Interviewer: The target is a DUF861 domain-containing protein from Burkholderiales.

Target sequence: MPITLLKQTASITTLQPSPPPLRVLSGTSPTTSDLEVLLEGAGGSDTGVWECTPGRFERQIAKAELMHILTGSCTFTPTDGEAISFGAGDTVFFPQNTFGVWDVKETLRKVYVIFG

Starting minibinder: NNLSEDAKRRAKLLKALKKLQKAYQEFRAVEKLFEAGEVSIDELIKALENAKEAFEYIEKNFKDDFIKKFSKRTFNEYKDDLEFAVKEVKEAKQ

Predicted complex (target, then binder):
């Protein structure tokens, strides 16, 4: 199995634009982009780099996801739970079936692993 | 001609995506009215079914095109948010 190296992920310029989140809340609609990376030997897990400009939207995180934040900042408010804020340098794990509000404050870029 | 056929498929995908986004926004508007007691559960179910049908059309006919154009992650995000909405409406019907 090859070793995969993603160099300088905060500086990658080839993220592919994506359509806006489906559950955008009122206000500014964010723009998002994604670089999906297929890792041999990672089973059914999905890995990549994702970027989102400021905005508020709801999201269902159906599969458990580990996020390492490269730049930017966000406040996430789970349904019926306490809001958490995180930004550059933080690593956040979301259990499966976490639904809540993403309030992106500064353009956020993350490396993510979605566990299969 | 292969390039022309690819362009035609992308145009059909983008049109279907606009239709899904419009149907979902209509569902969200009806959802607010339902929460305010101004429309029935049947009206909410119908609005959700319209959005669900629009997504299923993409999933059946353009899934690979969508993933190639955008990503598997974005496709799954849309699917997950729709499935959550279906769960919420089922719970409200009880």
């Amino acid at each position: 199995m090859p070793i995969t190296l993603l160099k300088q992920t905060a500086s990658i310029t080839t993220l592919q634009p994506s359509p806006p989140p489906l559950r955008v809340l009122s206000g500014t609609s964010p723009t998002t982009s994604d670089l999906e990376v297929l890792l041999e030997g990672a089973g059914g897990s999905d890995t990549g780099v994702w970027e989102c400009t400021p905005g508020r939207f709801e999201r269902q995180i159906a599969k458990a996801e580990l996020m390492h934040i490269l730049t930017g900042s966000c406040t996430f408010t789970p349904t019926d739970g306490e809001a958490i804020s995180f930004g550059a340098g933080d690593t956040v794990f979301f259990p499966q079936n976490t639904f809540g509000v993403w309030d992106v404050k500064e353009t956020l870029r993350k490396v993510y692993v979605i566990f299969g | 001609n292969n390039l022309s056929e690819d362009a035609k498929r992308r145009a059909k995908l983008l049109k279907a995506l606009k239709k899904l986004q419009k149907a979902y926004q209509e569902f969200r508007a009806v959802e607010k009215l339902f929460e305010a007691g101004e429309v029935s559960i049947d009206e909410l179910i119908k609005a959700l079914e319209n959005a669900k049908e629009a997504f299923e059309y993409i999933e059946k006919n353009f899934k690979d095109d969508f993933i190639k154009k955008f990503s598997k992650r974005t496709f799954n995000e849309y699917k997950d948010d729709l499935e959550f909405a279906v769960k919420e409406v089922k719970e409200a019907k009880q």

All structures and binding effects here come from a model, and none from an experiment. What does Phe84→Gln do to the binder?

Designer: It comes out far ahead in the prediction and becomes the current lead. Gln84, on helix 3, rests against the target's Gln60 and Phe99, just as the phenylalanine does. The binder's Asp81 gains a backbone hydrogen bond with target Arg23, while its Arg73 leaves target Trp50. A polar amide may suit a spot beside Gln60, though the contacts hardly explain so large a gain.

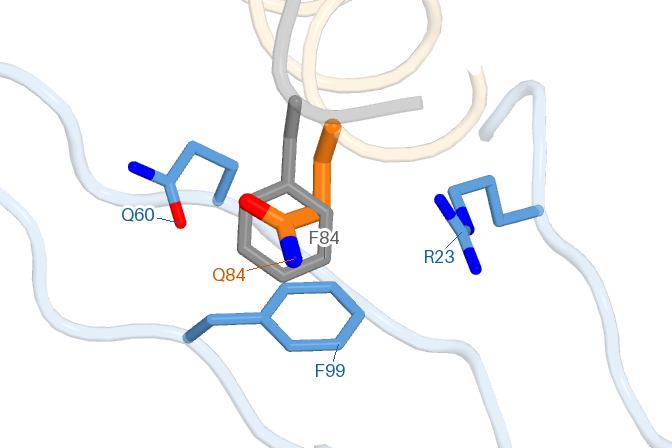
Phe84→Gln beside target Arg23, Gln60 and Phe99, with the old side chain gray, the new one orange and target residues blue. Dashes in these pictures mark polar contacts in a single prediction; a bond that most other predictions lack is treated as absent in the text.

Interviewer: What about Tyr24→Ile + Glu77→Val + Tyr78→Ile?

Designer: That is expected to hurt badly. On helix 1, Tyr24 lies against target Leu22 and Arg23, hydrogen-bonding to the latter, whereas isoleucine only grazes Leu22. On helix 3, Val77 gives up the salt bridge to target Arg59. Ile78 keeps target Pro19 but loses Leu22 and a hydrogen bond to the Pro20 backbone. These short, branched side chains probably lack both reach and polar groups, but the blame can't be divided.

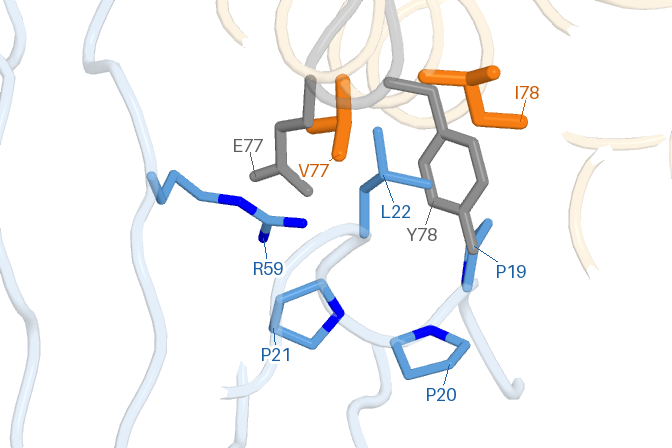
Tyr78→Ile and Glu77→Val with target Pro19, Pro20, Pro21, Leu22 and Arg59.

Interviewer: And Leu17→Gln?

Designer: The mutant falls far behind in the prediction. Leu17, on helix 1, sits against target Pro19, and glutamine finds no lasting partner. The binder's Phe70 also comes away from target Ser18 and Pro19. A proline ring offers a nonpolar surface, which likely favors leucine over an amide.

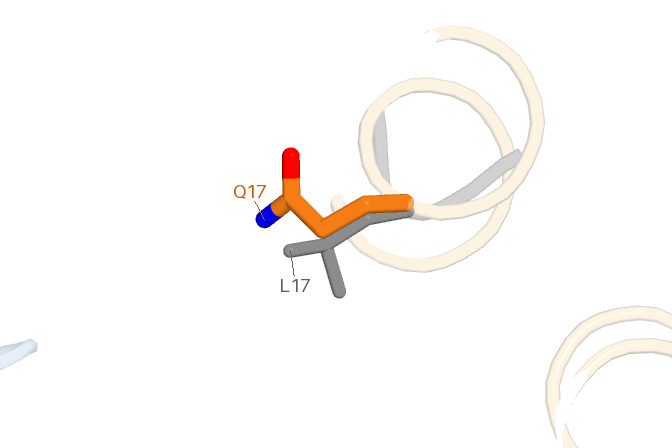
Leu17→Gln, with the old binder laid onto the new pose and no target residue near enough to draw.

Interviewer: How does Arg28→Met fare?

Designer: It is expected to hurt. In the current lead, this helix 1 arginine only brushes target Arg23, Val24 and Leu25. Methionine settles against Arg23, and the binder's Glu31 picks up a salt bridge there. But its Asp81 loses its packing against target Arg23 and Arg59 and the backbone hydrogen bond with Arg23, which may outweigh those gains.

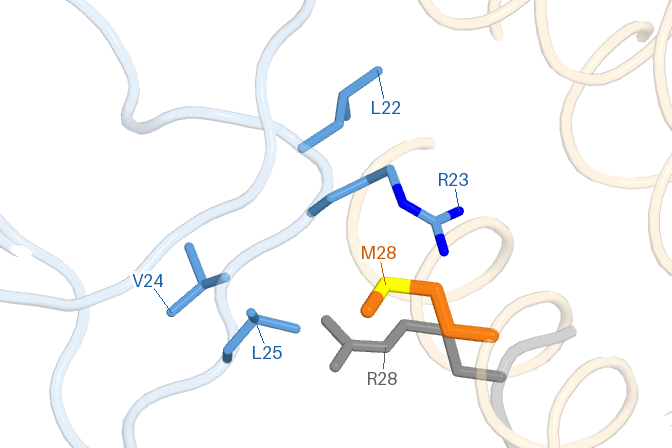
Arg28→Met near target Leu22, Arg23, Val24 and Leu25.

Interviewer: What happens with Glu88→Val?

Designer: The prediction puts it a long way behind. Glu88, on helix 3, forms a salt bridge with target Arg23, and valine makes no stable contact. Nothing else changes appreciably, so that charge pair looks important.

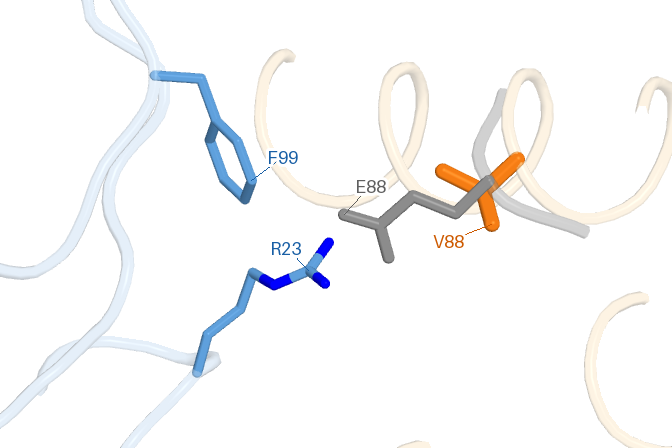
Glu88→Val with target Arg23 and Phe99.

Interviewer: And Asp81→Trp?

Designer: It is expected to hurt severely, and the model can no longer place the binder reliably. From helix 3, Asp81 touches target Leu22, Arg23 and Arg59. It forms a salt bridge with Arg59 and hydrogen bonds involving the backbone at both Arg23 and target Gln60. A large, neutral ring presumably can't replace a small acid between two arginines.

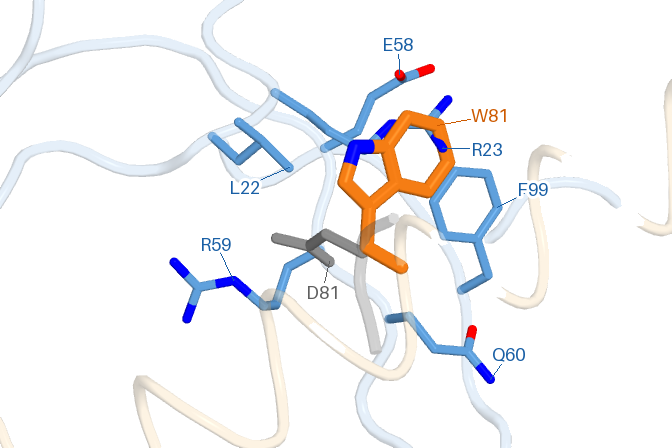
Asp81→Trp, laid onto the earlier design's pose, with target Leu22, Arg23, Glu58, Arg59, Gln60 and Phe99.

Interviewer: What does Arg73→Ile + Glu77→Pro + Asp81→Tyr give?

Designer: It ends up far behind in the prediction, with the binder docked differently. Arg73, on helix 3, normally bridges to target Glu65 and lies against Tyr112 and Ile114, while isoleucine holds nothing steadily. Pro77 and Tyr81 merely skim target Leu22, and both salt bridges to Arg59 disappear. Proline may also distort the helix, so there are several possible causes.

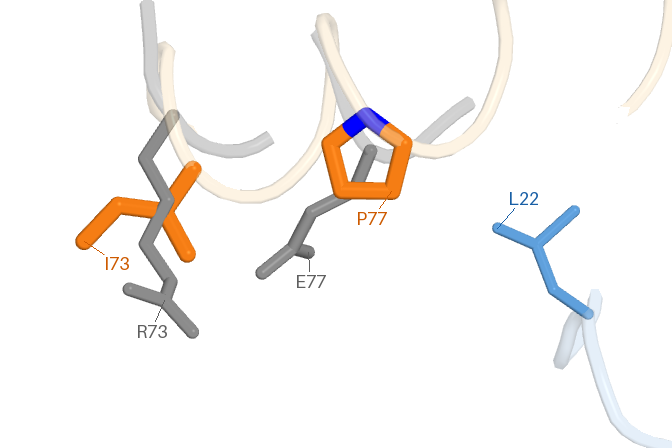
Arg73→Ile and Glu77→Pro near target Leu22, with the old binder laid onto the new pose.

Interviewer: How about Gln21→Ser + Lys72→Gln + Ala85→Ser?

Designer: Together they are expected to hurt. Ser21, on helix 1, loses a faint touch on target Pro19 and Pro20. On helix 3, Gln72 keeps the backbone hydrogen bond with target Glu36 but drops lysine's salt bridge to Asp46, while Ser85 adds a hydrogen bond to target Arg23. The binder's Leu17, Tyr24 and Glu77 also lose some packing, so the missing charge is only one candidate.

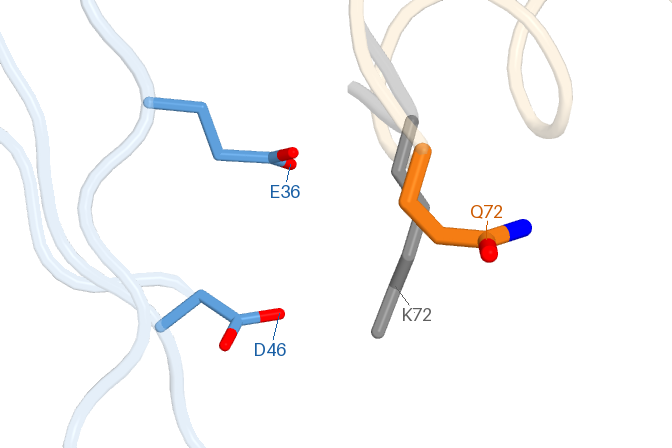
Lys72→Gln with target Glu36 and Asp46.

Interviewer: What about Arg28→Val?

Designer: This one trails by a wide margin in the prediction. Like methionine, valine packs against target Arg23, and the binder's Asp81 again loses its hold on that residue. This time the salt bridge from binder Glu88 goes too, which could explain the steeper drop. Valine is also a poor helix former.

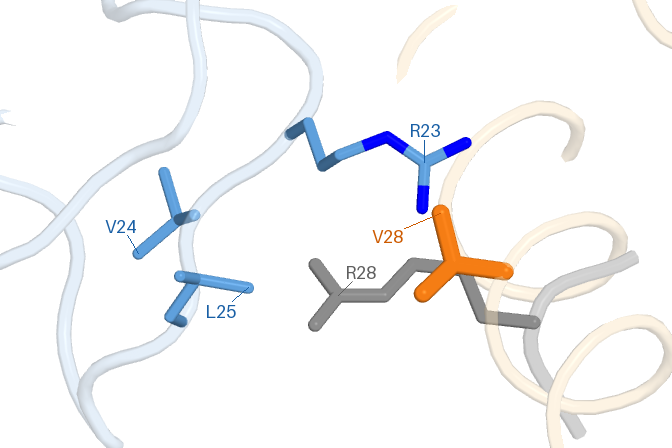
Arg28→Val beside target Arg23, Val24 and Leu25.

Interviewer: And Leu17→Phe + Ser71→Gly + Asp81→Glu?

Designer: The combination is expected to hurt a great deal. Phe17 still meets target Pro19. Gly71, in the loop before helix 3, loses serine's hydrogen bond to target Asp34 and most of its contact with Glu36. Glu81 pairs with target Arg23 instead of Arg59. Either a looser loop or the longer acid could be responsible.

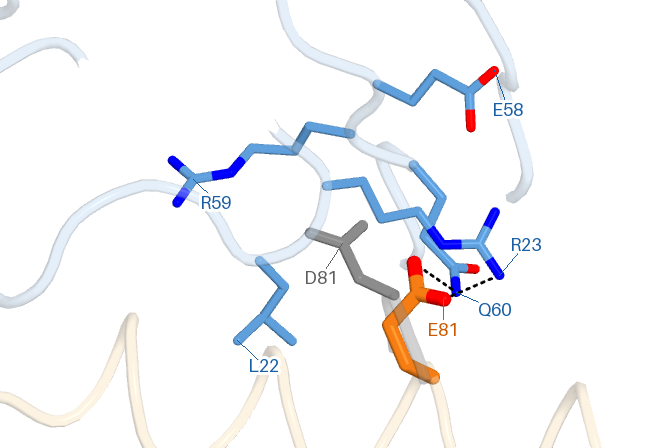
Asp81→Glu among target Leu22, Arg23, Glu58, Arg59 and Gln60.

Interviewer: Where does Tyr24→Lys + Ser71→Glu + Arg73→Val land?

Designer: Far behind in the prediction, with no trustworthy docking to inspect. Judging from the current lead, Lys24 would bring a positive charge near target Arg23, and Glu71 a negative one near target Asp34 and Glu36. Val73 couldn't pair with target Glu65. Any of these might destabilize the complex.

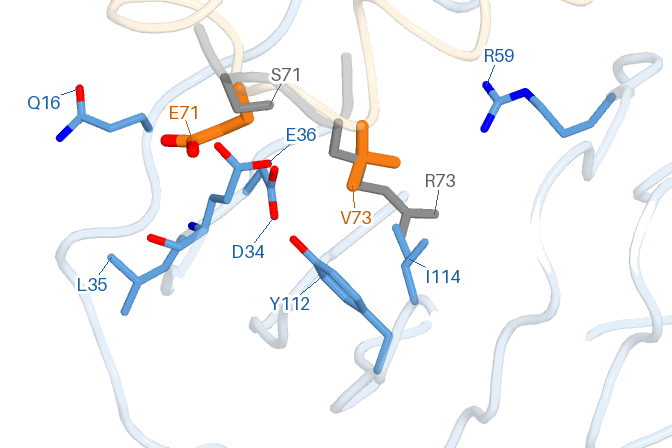
Arg73→Val and Ser71→Glu, laid onto the earlier design's pose, with target residues including Asp34, Glu36, Tyr112 and Ile114.

Interviewer: What of Glu31→Ala + Glu77→Gln + Asp81→Glu?

Designer: It is expected to hurt considerably. Position 31, on helix 1, has no regular target partner before or after. Gln77 stays against target Arg59 and hydrogen-bonds to the Gln60 backbone, but loses its salt bridge. Glu81 keeps its own bridge to Arg59, yet trades aspartate's hydrogen bonds with Arg23 and Gln60 for one to the target's Leu22 backbone. Charge and length may both matter here.

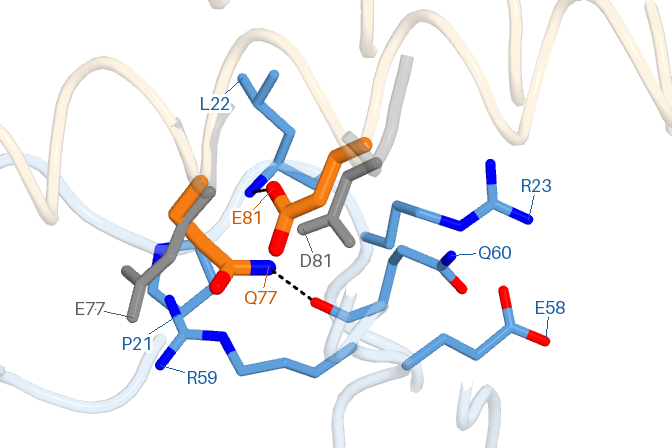
Asp81→Glu and Glu77→Gln with target Pro21, Leu22, Arg23, Glu58, Arg59 and Gln60.

Interviewer: And Glu88→Asp?

Designer: It comes out behind in the prediction, though by less than valine does. The salt bridge to target Arg23 survives, but the binder's Asp81 loses its backbone hydrogen bond with Arg23 and its packing on target Arg59. Perhaps the shorter acid keeps its partner only by shifting the surrounding contacts.

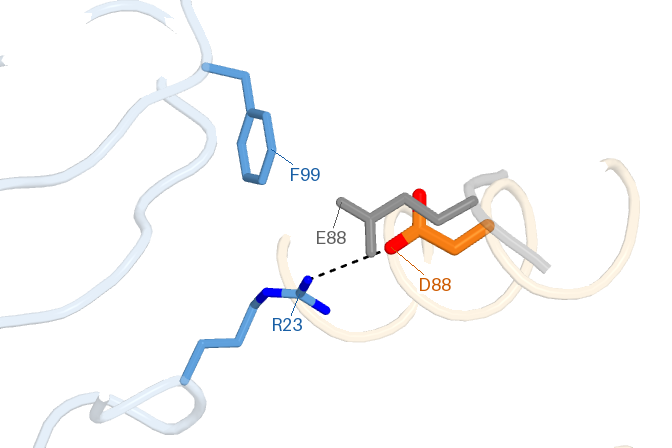
Glu88→Asp near target Arg23 and Phe99.

Interviewer: How does Arg28→Ala + Phe70→Val + Asp81→Gln do?

Designer: It is expected to hurt heavily, and no dependable binding position emerges. The swaps trim a marginal contact at 28, remove the helix 2 ring that covers target Ser18 and Pro19, and neutralize the acid at 81 facing target Arg59. The latter two seem likelier causes, but neither is isolated.

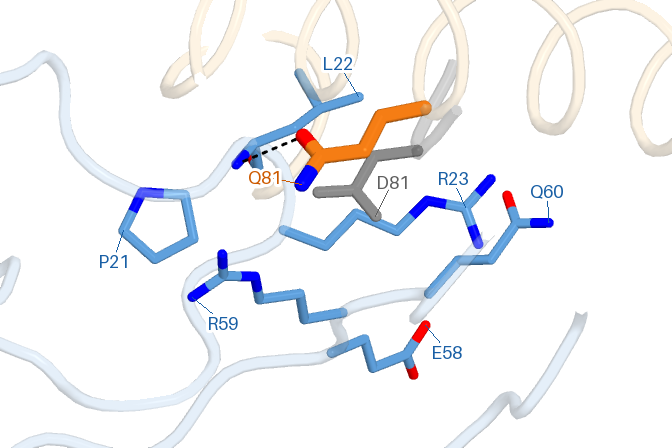
Asp81→Gln with target Pro21, Leu22, Arg23, Glu58, Arg59 and Gln60.

Interviewer: What about Tyr24→Met + Arg28→Met + Lys72→Arg?

Designer: This mutant comes out ahead in the prediction and takes over as the current lead. Met24 keeps the packing on target Leu22 and Arg23 without tyrosine's hydrogen bond, and Met28 also lies against Arg23. Arg72 retains the backbone bond with target Glu36 but not the bridge to Asp46. On binder helix 1, Leu20 now reaches target Leu22, Gln25 hydrogen-bonds to the target's Val24 backbone, and Glu31 pairs with Arg23.

Since Arg28→Met alone is predicted to hurt, context matters. Two flexible methionines may fit this target loop while leaving the binder's Asp81 in place, but no single swap can claim the gain.

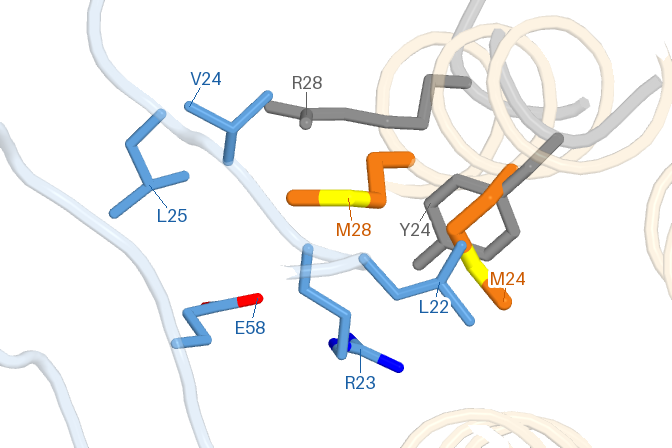
Arg28→Met and Tyr24→Met with target Leu22, Arg23, Val24, Leu25 and Glu58.

Interviewer: And Lys90→Ala?

Designer: The prediction is essentially level, so the current lead stays. Neither side chain at this helix 3 position has a consistent target contact, which fits that result.

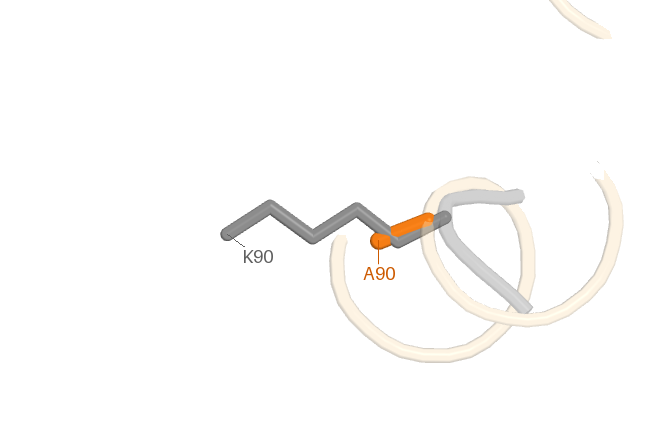
Lys90→Ala, with no target residue close enough to draw.

Interviewer: What does Glu31→Tyr + Lys69→Phe + Glu83→Asp do?

Designer: It is expected to help, and all three swaps pass into the current lead. Tyr31 gives up the salt bridge to target Arg23, and Phe69, on helix 2, loses a backbone hydrogen bond with target Gln16. None of the three new residues, including Asp83 on helix 3, touches the target steadily. The binder's Glu88 even nears the like-charged target Glu58. The contacts don't account for this improvement.

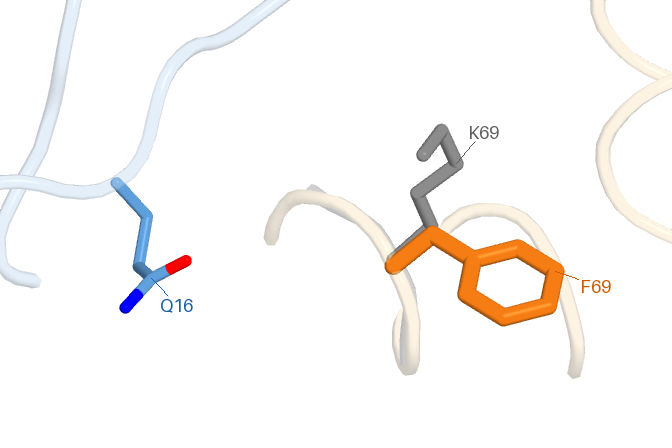
Lys69→Phe near target Gln16.

Interviewer: And Met28→Arg + Arg72→Lys + Asp81→Glu?

Designer: That drops far behind in the prediction. Arg28 touches target Leu25 and bridges to Glu58, but Lys72 loses the bond with target Glu36. Glu81 loses the salt bridge to target Arg59 and its contacts with Arg23, and the binder's Ser71 lets go of target Asp34 and Glu36. Every mutant containing Glu81 fares badly, though always alongside other swaps.

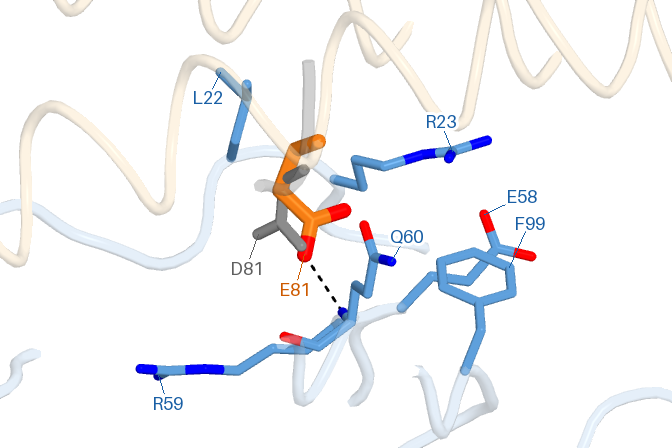
Asp81→Glu with target Leu22, Arg23, Glu58, Arg59, Gln60 and Phe99.

Interviewer: Which design is best overall?

Designer: The one carrying Tyr24→Met + Arg28→Met + Glu31→Tyr + Lys69→Phe + Lys72→Arg + Glu83→Asp + Phe84→Gln. It comes out far ahead of the start in the prediction, with a confidently modelled interface.

Its sequence is: NNLSEDAKRRAKLLKALKKLQKAMQEFMAVYKLFEAGEVSIDELIKALENAKEAFEYIEKNFKDDFIKFFSRRTFNEYKDDLDQAVKEVKEAKQ

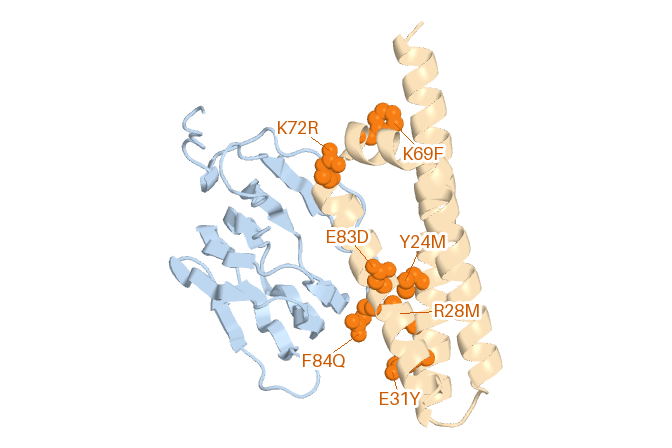
The final complex, with the target pale blue, the binder pale orange and side chains that differ from the start as orange spheres.

Interviewer: What does this target want from a binder?

Designer: The predictions favor well-placed acids facing its Arg23 and Arg59: aspartate at binder position 81, glutamate at 88 and probably glutamate at 77. Glutamine is preferred to phenylalanine at binder 84, beside target Gln60 and Phe99.

The target's loop from Pro19 to Arg23 takes nonpolar cover, supplied by the binder's Leu20, Phe70, Tyr78 and paired methionines at 24 and 28. Leucine is also favored over glutamine at binder 17. Toward the target's acidic Asp34, Glu36 and Glu65, the better designs keep Ser71 and Arg73, though neither is varied alone.

The predictions argue against a bulky ring at binder 81, a shorter or neutral side chain at 88, and valine at 28. They also discourage adding contacts to target Arg23 at the expense of those made by the binder's Asp81.